Designing a nanobody against a Vibrio acyltransferase

The target is an acyltransferase from the Vibrio harveyi group, or possibly one domain of it.

Target sequence: MVKKINLSRFIVKLINKIILSYQNLKLTGDDPVSIYGAFDLVKGEKFSYSNGLSINHNVYINASGGVSLGENVSLSAHCQIISTGLVFKDKKLMNDHYQEEIIIGNNVQIGAGAIVLPGVKICDNVIVAAGAVVSRSIVEPGIYIGVPCRKAS

The binder is a 121-residue nanobody, numbered sequentially along its chain rather than by an antibody scheme.

Starting sequence: EVQLVESGGGLVQAGGSLRLSCAASGRSIVLYDMGWFRQAPGKERTFVARITGGNGSTYYADSVKGRFTISRDNAKNTVYLQMNSLKPEDTAIYYCAALDRLYDSPEYQYWGQGTQVTVSS

Modelled complex:
Amino acid sequence: MVKKINLSRFIVKLINKIILSYQNLKLTGDDPVSIYGAFDLVKGEKFSYSNGLSINHNVYINASGGVSLGENVSLSAHCQIISTGLVFKDKKLMNDHYQEEIIIGNNVQIGAGAIVLPGVKICDNVIVAAGAVVSRSIVEPGIYIGVPCRKAS
Amino acid sequence: EVQLVESGGGLVQAGGSLRLSCAASGRSIVLYDMGWFRQAPGKERTFVARITGGNGSTYYADSVKGRFTISRDNAKNTVYLQMNSLKPEDTAIYYCAALDRLYDSPEYQYWGQGTQVTVSS
């Protein structure tokens, strides 16, 4: 019993180390990144980041339209940064995609489960609360909450 | 505010090469469209090259296409201008400039002090 438990803990530690090492390989920059769990990165060649980036569990980054992050950006668990969508034209859903760049300034936290939509620009010194949806650019520092998000303070 | 410092200028013979550097500090260059401009003696400042923030698209003045290459190194927070096949007409002070992409600025707002490039015949 004790031997099996200790071996199982060793195997789990090894697998977790491999998983975290693999996550870091998704990133091509030289700046250190704090990676706390597995995340998804689509079109990583269009993803630019800066010093102090942290990425929590199950973050989704689709950089098809470009994603640029300033310094000290925190991506909380299950948040989504989505720079692409399907075209809707003449009351029809098309098979074509559109891409619009997302730019996030310095000292920004994207809260757990929050969603940043294509084309959004977020200025420096912003907290996007958990579960918020950022559908329009944020041009003033502060805390933003809700769907669609709005300035709370 | 971003601060920009150019380096790498000097005297070079026609047909030669130089590499200019623009070291940025204060904010990450990923948040800016970065550009090179030049000013010849007695002339107005003119556009040379630009590299966009996100996707890194490059644009060049017709007079330098095929000879000059703009690039960036985000980890070093630095923009480069590789200048090949230099001509006496390329003699100018070269300026690095930054356009803040977060605030929809219509003009380059941040400028370096410039670095002299002199091309002898």
């Amino acid at each position: 019993m004790v031997k099996k438990i200790n071996l199982s803990r060793f195997i789990v530690k090894l697998i977790n180390k491999i998983i975290l090492s693999y996550q870091n390989l998704k990133l091509t920059g030289d700046d250190p990144v704090s990676i706390y769990g597995a995340f998804d990165l689509v079109k990583g060649e269009k993803f630019s980041y800066s010093n102090g980036l942290s990425i929590n569990h199950n973050v989704y980054i689709n950089a098809s339209g470009g994603v640029s992050l300033g310094e000290n950006v925190s991506l909380s668990a299950h948040c989504q940064i989505i720079s692409t969508g399907l075209v809707f034209k003449d009351k029809k859903l098309m098979n074509d995609h559109y891409q619009e760049e997302i730019i996030i300034g310095n000292n920004v936290q994207i809260g757990a489960g929050a969603i940043v939509l294509p084309g959004v620009k977020i200025c420096d010194n912003v907290i996007v609360a958990a579960g918020a949806v950022v559908s329009r650019s944020i041009v003033e520092p502060g805390i933003y909450i809700g769907v669609p998000c709005r300035k709370a303070s | 505010e971003v601060q920009l410092v150019e380096s790498g200028g000097g005297l070079v013979q026609a047909g030669g090469s130089l590499r200019l550097s623009c070291a940025a500090s204060g904010r990450s260059i990923v948040l800016y469209d970065m550009g090179w401009f030049r000013q010849a003696p007695g002339k107005e400042r003119t556009f040379v090259a630009r590299i966009t923030g996100g996707n890194g698209s490059t644009y060049y003045a017709d007079s330098v296409k095929g000879r000059f290459t703009i690039s960036r190194d985000n980890a070093k927070n630095t923009v480069y201008l590789q200048m090949n096949s230099l001509k006496p007409e390329d003699t100018a002070i070269y300026y690095c400039a930054a356009l803040d992409r977060l605030y929809d600025s219509p003009e380059y707002q941040y400028w370096g002090q410039g670095t002299q490039v002199t091309v002898s015949s």

The site combines strand residues, including S68 and I103, with loops bearing K46, S48, S50, E101, K121 and D124. All structures and outcomes here are model predictions, and experiments might show something different.

At the start, the binder's CDR1 makes a salt bridge from R27 to target D124 and a hydrogen bond from S28 to target S50, while V30 and L31 pack alongside. In CDR3, R101 pairs with target E101, D104 pairs with target K121, and L102 and Y103 add packing. Mutations are always in the binder, and each mutant is compared with its parent, the best design so far.

Mutant 1. Do N55->D, L102->D and Y103->M together improve, impair or maintain binding? Prediction: They likely impair it greatly. In the parent, L102 packs against target I103, K121 and C123, Y103 rests on C123, and N55 grazes target E101. The mutant cannot be placed reliably. A carboxylate at 102 plausibly suits that hydrophobic contact poorly, though any of the mutations could contribute.

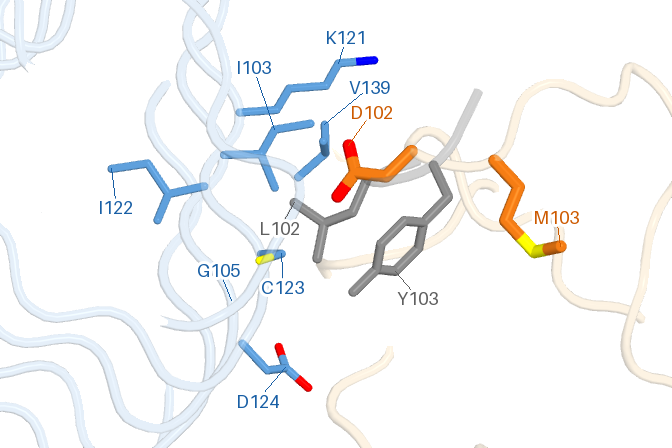
L102->D and Y103->M overlaid on the parent's pose near target I103, K121 and C123, with old side chains gray, new ones orange and target residues blue. Each close-up shows one of several predicted models, with close polar atoms joined by dashes; the text follows the consensus of the predictions, so the two can differ.

Mutant 2. Is the G53->D mutant worse at binding the target than the parent? Prediction: Yes, far worse. G53, in CDR2, lies at the edge of contact with target S68 and E101, and with aspartate there no dependable binding pose emerges. The new side chain may crowd the site, repel E101 or disturb a loop shape that needs glycine.

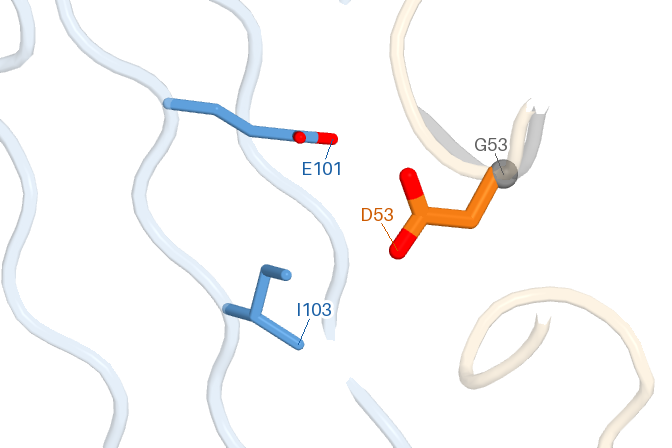
G53->D overlaid on the parent's pose beside target E101 and I103.

Mutant 3. Is G54->A favourable or unfavourable for binding? Prediction: Favourable. G54 only brushes the target, whereas A54 packs against target K46 and G66 and makes backbone hydrogen bonds to S48 and E101. Binder V30 also gains target S68 and binder N55 gains K46, although framework A75 loses target D30. The methyl group seems to fill a small space and settle CDR2. This mutant becomes the parent.

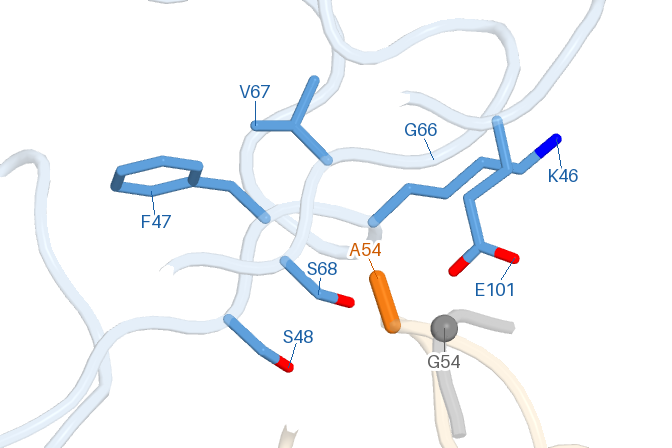
G54->A among target K46, S48, G66 and E101.

Mutant 4. Do S28->G and D104->Q undermine what the parent does well? Prediction: Yes, they weaken binding. Glycine gives up the hydrogen bond from S28 to target S50 and merely skims E71. Neutral glutamine replaces the salt bridge from D104 to target K121 with a glancing contact. Binder L102 picks up packing on target C123, apparently too little to compensate, and the cost cannot be divided between the mutations.

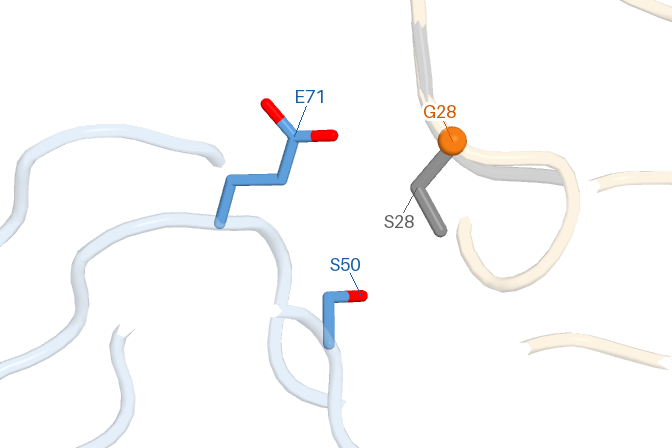
S28->G near target S50 and E71.

Mutant 5. Is the mutant with S28->T, L31->Y and N55->S a poorer binder than the parent? Prediction: Yes, much poorer. The parent's S28 bonds to target S50, L31 lies on G70 and G105, and N55 meets K46; the mutant's placement is uncertain. Threonine keeps a hydroxyl, while tyrosine adds considerable bulk against target backbone, making position 31 a reasonable but unproven suspect.

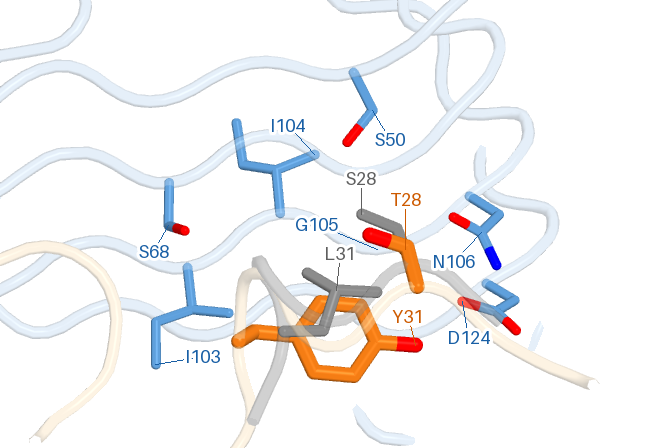
L31->Y and S28->T with target S50, I103, G105 and D124.

Mutant 6. Estimate whether V30->F with R101->I improves, impairs or maintains binding. Prediction: It likely impairs binding severely. V30 sits against target S48 and S68. Binder R101 forms a salt bridge with target E101, packs on I103 and makes a backbone hydrogen bond to K121. No convincing complex forms with the mutations. Isoleucine cannot supply the charge, and phenylalanine may overfill valine's place.

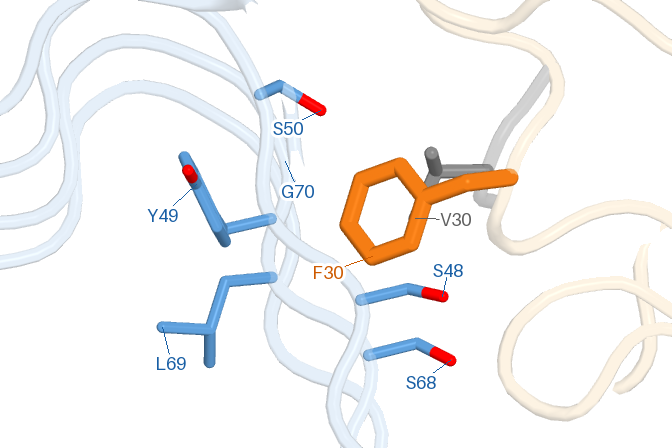
V30->F overlaid on the parent's pose near target S48, S50 and S68.

Mutant 7. Does the mutant with V30->L, A54->L and R101->Y bind the target less well than the parent? Prediction: Yes, far less well. Its pose is unresolved. The leucines enlarge side chains that already fit against the target, V30 at S48 and S68 and A54 at K46 and G66. Tyrosine removes the charge facing target E101. Crowding, the lost charge or both could be responsible.

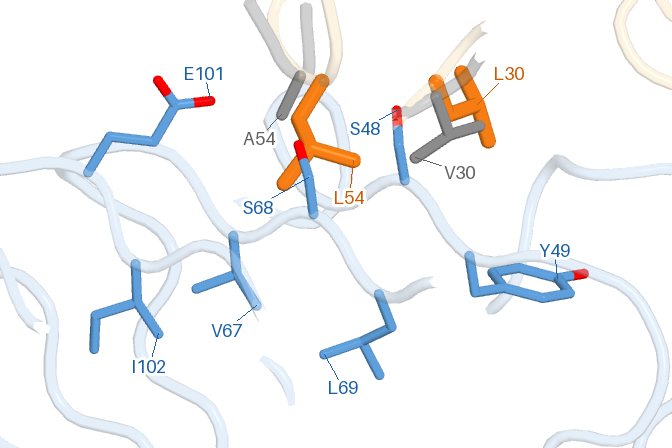
A54->L and V30->L overlaid on the parent's pose near target S48, V67, S68 and E101.

Mutant 8. State whether L31->F with G53->A is favourable or unfavourable for binding. Prediction: Strongly unfavourable. L31 packs on target G70 and G105, while G53 hardly reaches target E101; the mutant finds no trustworthy pose. Both mutations add volume where earlier enlargements also accompanied losses. That suggests limited room, though this pair does not test either position alone.

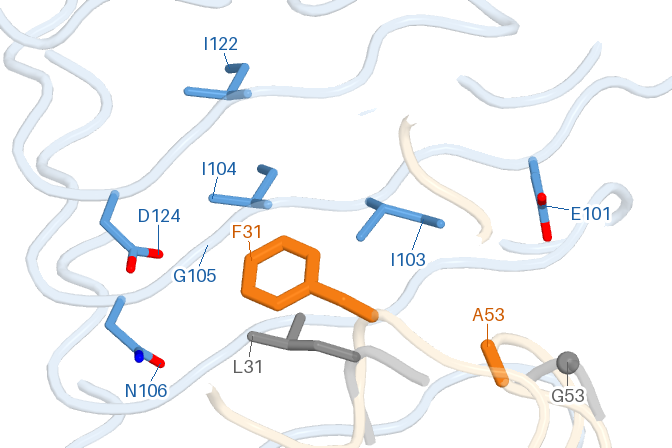
L31->F and G53->A with target E101, I103 and G105.

Mutant 9. Does R101->Q undermine the parent's hold on the target? Prediction: Yes, drastically. Glutamine can hydrogen-bond, but it is shorter than arginine and cannot form the salt bridge to target E101. The model no longer places the binder with confidence. This single mutation suggests that a long, positive side chain matters here, consistent with the isoleucine and tyrosine mutants.

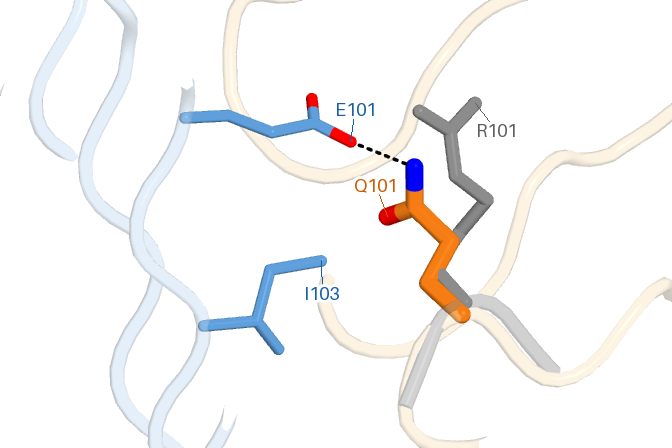
R101->Q beside target E101 and I103.

Mutant 10. Do R27->K, A54->K and N55->E make a worse binder than the parent? Prediction: Yes, a far worse one, with no reliable pose. Lysine keeps the charge that R27 offers target D124, but changes its reach. A54 and N55 both pack on target K46, so lysine at 54 may bring crowding and repulsion that glutamate at 55 cannot offset. The individual effects remain unknown.

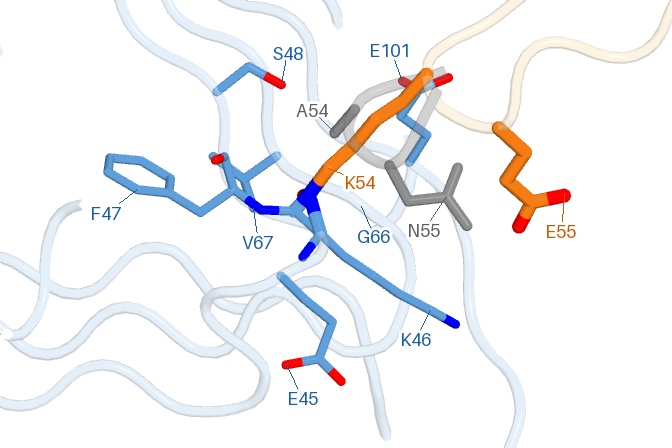
A54->K and N55->E near target E45, K46 and E101.

Mutant 11. Do T52->V and N55->A improve, impair or maintain binding? Prediction: They likely improve it. Neither threonine nor valine at 52 makes a lasting target contact, and alanine at 55 packs on target K46 as asparagine does. Framework A75 regains target D30. The contacts explain little of the gain; these less polar residues may help CDR2 sit better. Both mutations pass into the new parent.

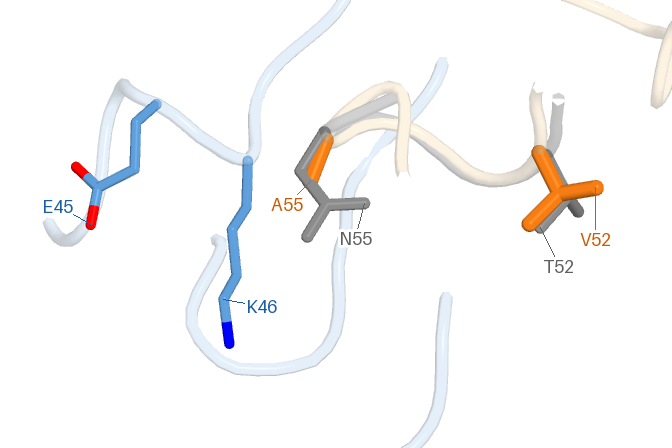
N55->A and T52->V with target E45 and K46.

Mutant 12. Is the mutant with L31->K, A54->R and A55->N worse at binding the target? Prediction: Yes, far worse. It has no well-defined pose. Long, charged side chains replace L31 against target G70 and G105 and A54 against G66, where they probably fit badly. Asparagine at 55 packs on target K46 in an earlier parent, so it seems the least likely cause.

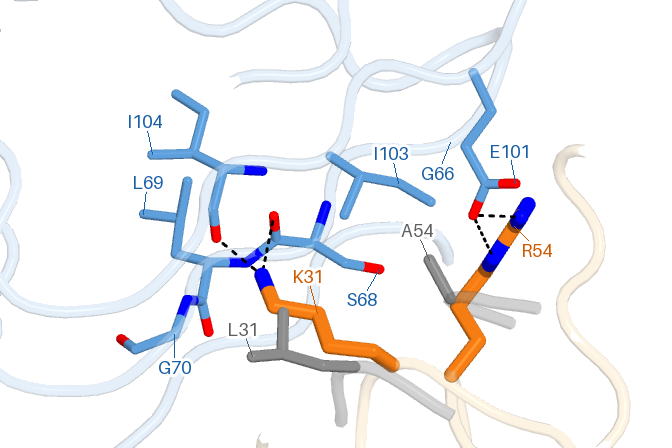
A54->R and L31->K near target G66, G70, E101 and I103.

Mutant 13. Are R27->H, A55->S and L102->F favourable or unfavourable together? Prediction: Very unfavourable. The parent's R27 pairs with target D124, A55 packs on K46, and L102 packs on target I103. The mutant cannot be positioned dependably. Histidine is shorter than arginine and mostly neutral, serine adds polarity and phenylalanine adds bulk, so several explanations are open.

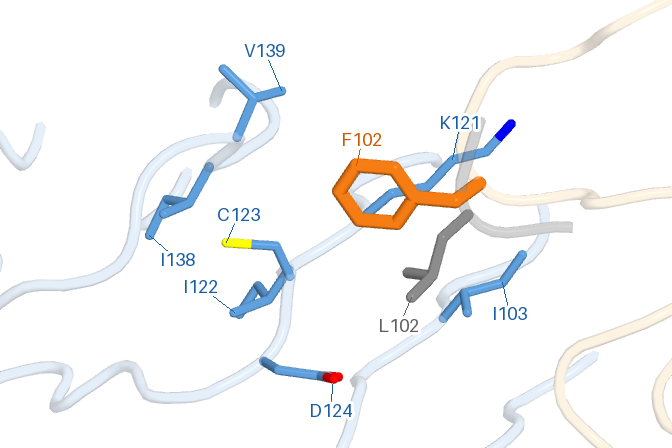
L102->F among target I103, K121, C123 and V139.

Mutant 14. Does R27->Q undermine the parent's binding? Prediction: Yes, to a large degree. The binder still has a modelled pose, but the salt bridge to target D124 gives way to faint contact with N106 and D124. With only one residue changed, this is good evidence that a polar group cannot stand in for arginine's charge and reach.

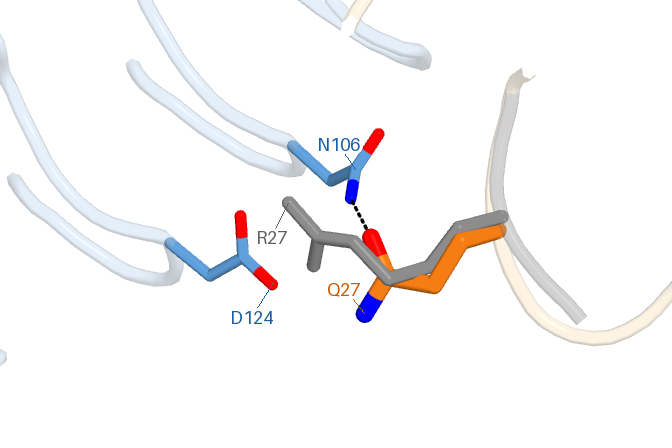
R27->Q beside target N106 and D124.

Mutant 15. Is the mutant with R27->H and A54->P worse at binding than the parent? Prediction: Yes, much worse. Histidine, like glutamine, only grazes target N106 and D124. Proline packs on target K46, G66 and E101, but alanine's backbone hydrogen bonds to S48 and E101 disappear, perhaps because proline is rigid and lacks a backbone NH. Losing R27 could alone explain the decline.

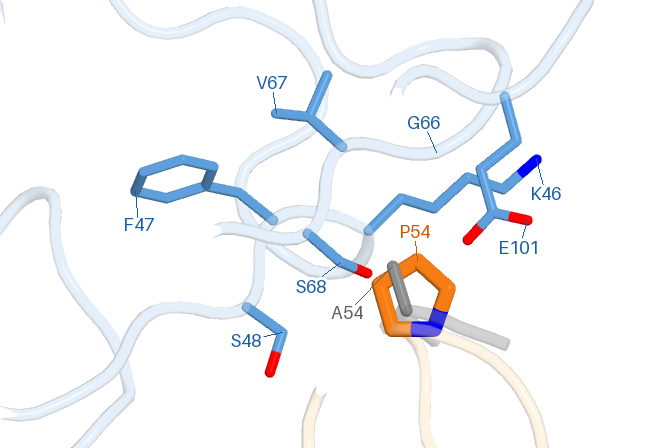
A54->P among target K46, S48, G66 and E101.

Mutant 16. Estimate whether L102->V improves, impairs or maintains binding. Prediction: It likely impairs it. Leucine packs on target I103, whereas valine packs on C123 instead. Both are hydrophobic, so the loss probably reflects reach and shape: the shorter side chain no longer covers I103.

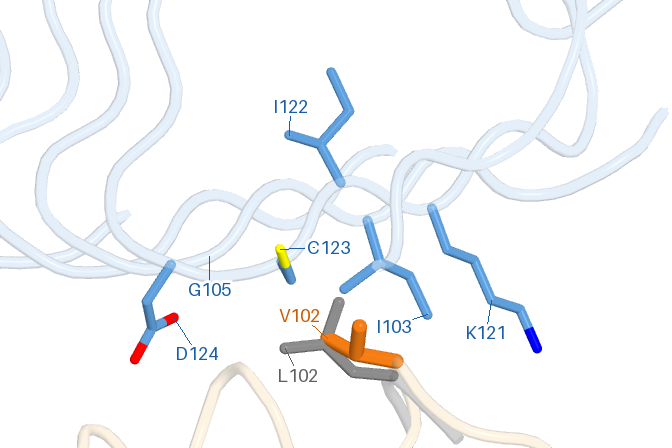
L102->V near target I103, K121 and C123.

Mutant 17. Does the mutant with S28->T, R101->K and Y103->K bind the target less well than the parent? Prediction: No, it binds better. T28 keeps the hydrogen bond to target S50 and adds packing on S50, G70 and E71. K101 preserves what arginine does in the parent: the E101 salt bridge, I103 packing, and hydrogen bonds involving S68 and K121. Binder position 103 trades a faint contact with target C123 for one with K121. Threonine's packing is the most visible gain, though no mutation is isolated. All three are kept.

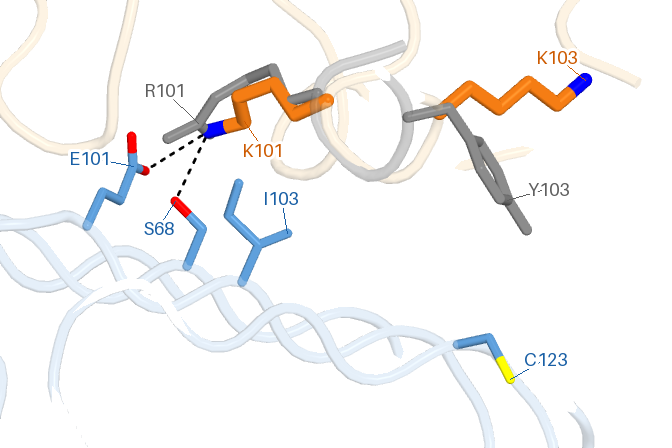
R101->K and Y103->K with target S68, E101, I103 and C123.

Mutant 17 is the best design overall, with a confidently modelled interface and far better predicted binding than the start. It carries S28->T, T52->V, G54->A, N55->A, R101->K and Y103->K.

Final sequence: EVQLVESGGGLVQAGGSLRLSCAASGRTIVLYDMGWFRQAPGKERTFVARIVGAAGSTYYADSVKGRFTISRDNAKNTVYLQMNSLKPEDTAIYYCAALDKLKDSPEYQYWGQGTQVTVSS

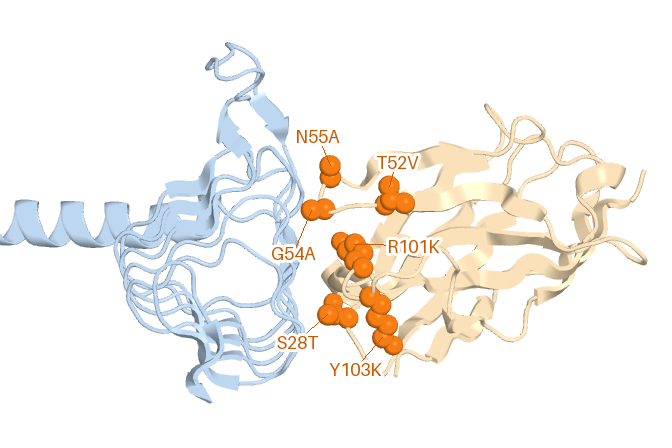
The final complex, with the target pale blue, the binder pale orange and side chains that differ from the start as orange spheres.

Against this target, the predictions favour positive side chains at binder positions 27 and 101: arginine facing target D124, and lysine or arginine facing target E101. Glutamine at either is very costly. They favour leucine at 102 to cover target I103, and alanine at 54, which packs near target K46 and G66 while its backbone bonds to S48 and E101.

Evidence from combined mutations is less certain. It supports a small hydroxyl side chain at binder 28 for target S50, keeping V30, L31 and D104, and pairing V52 with A55. The changes to avoid are aspartate at 53, shortening L102, and probably added bulk at 30, 31, 53 or 54. Overall, the predictions favour compact side chains against the target's serines and glycines, with well-placed positive charges reaching D124 and E101.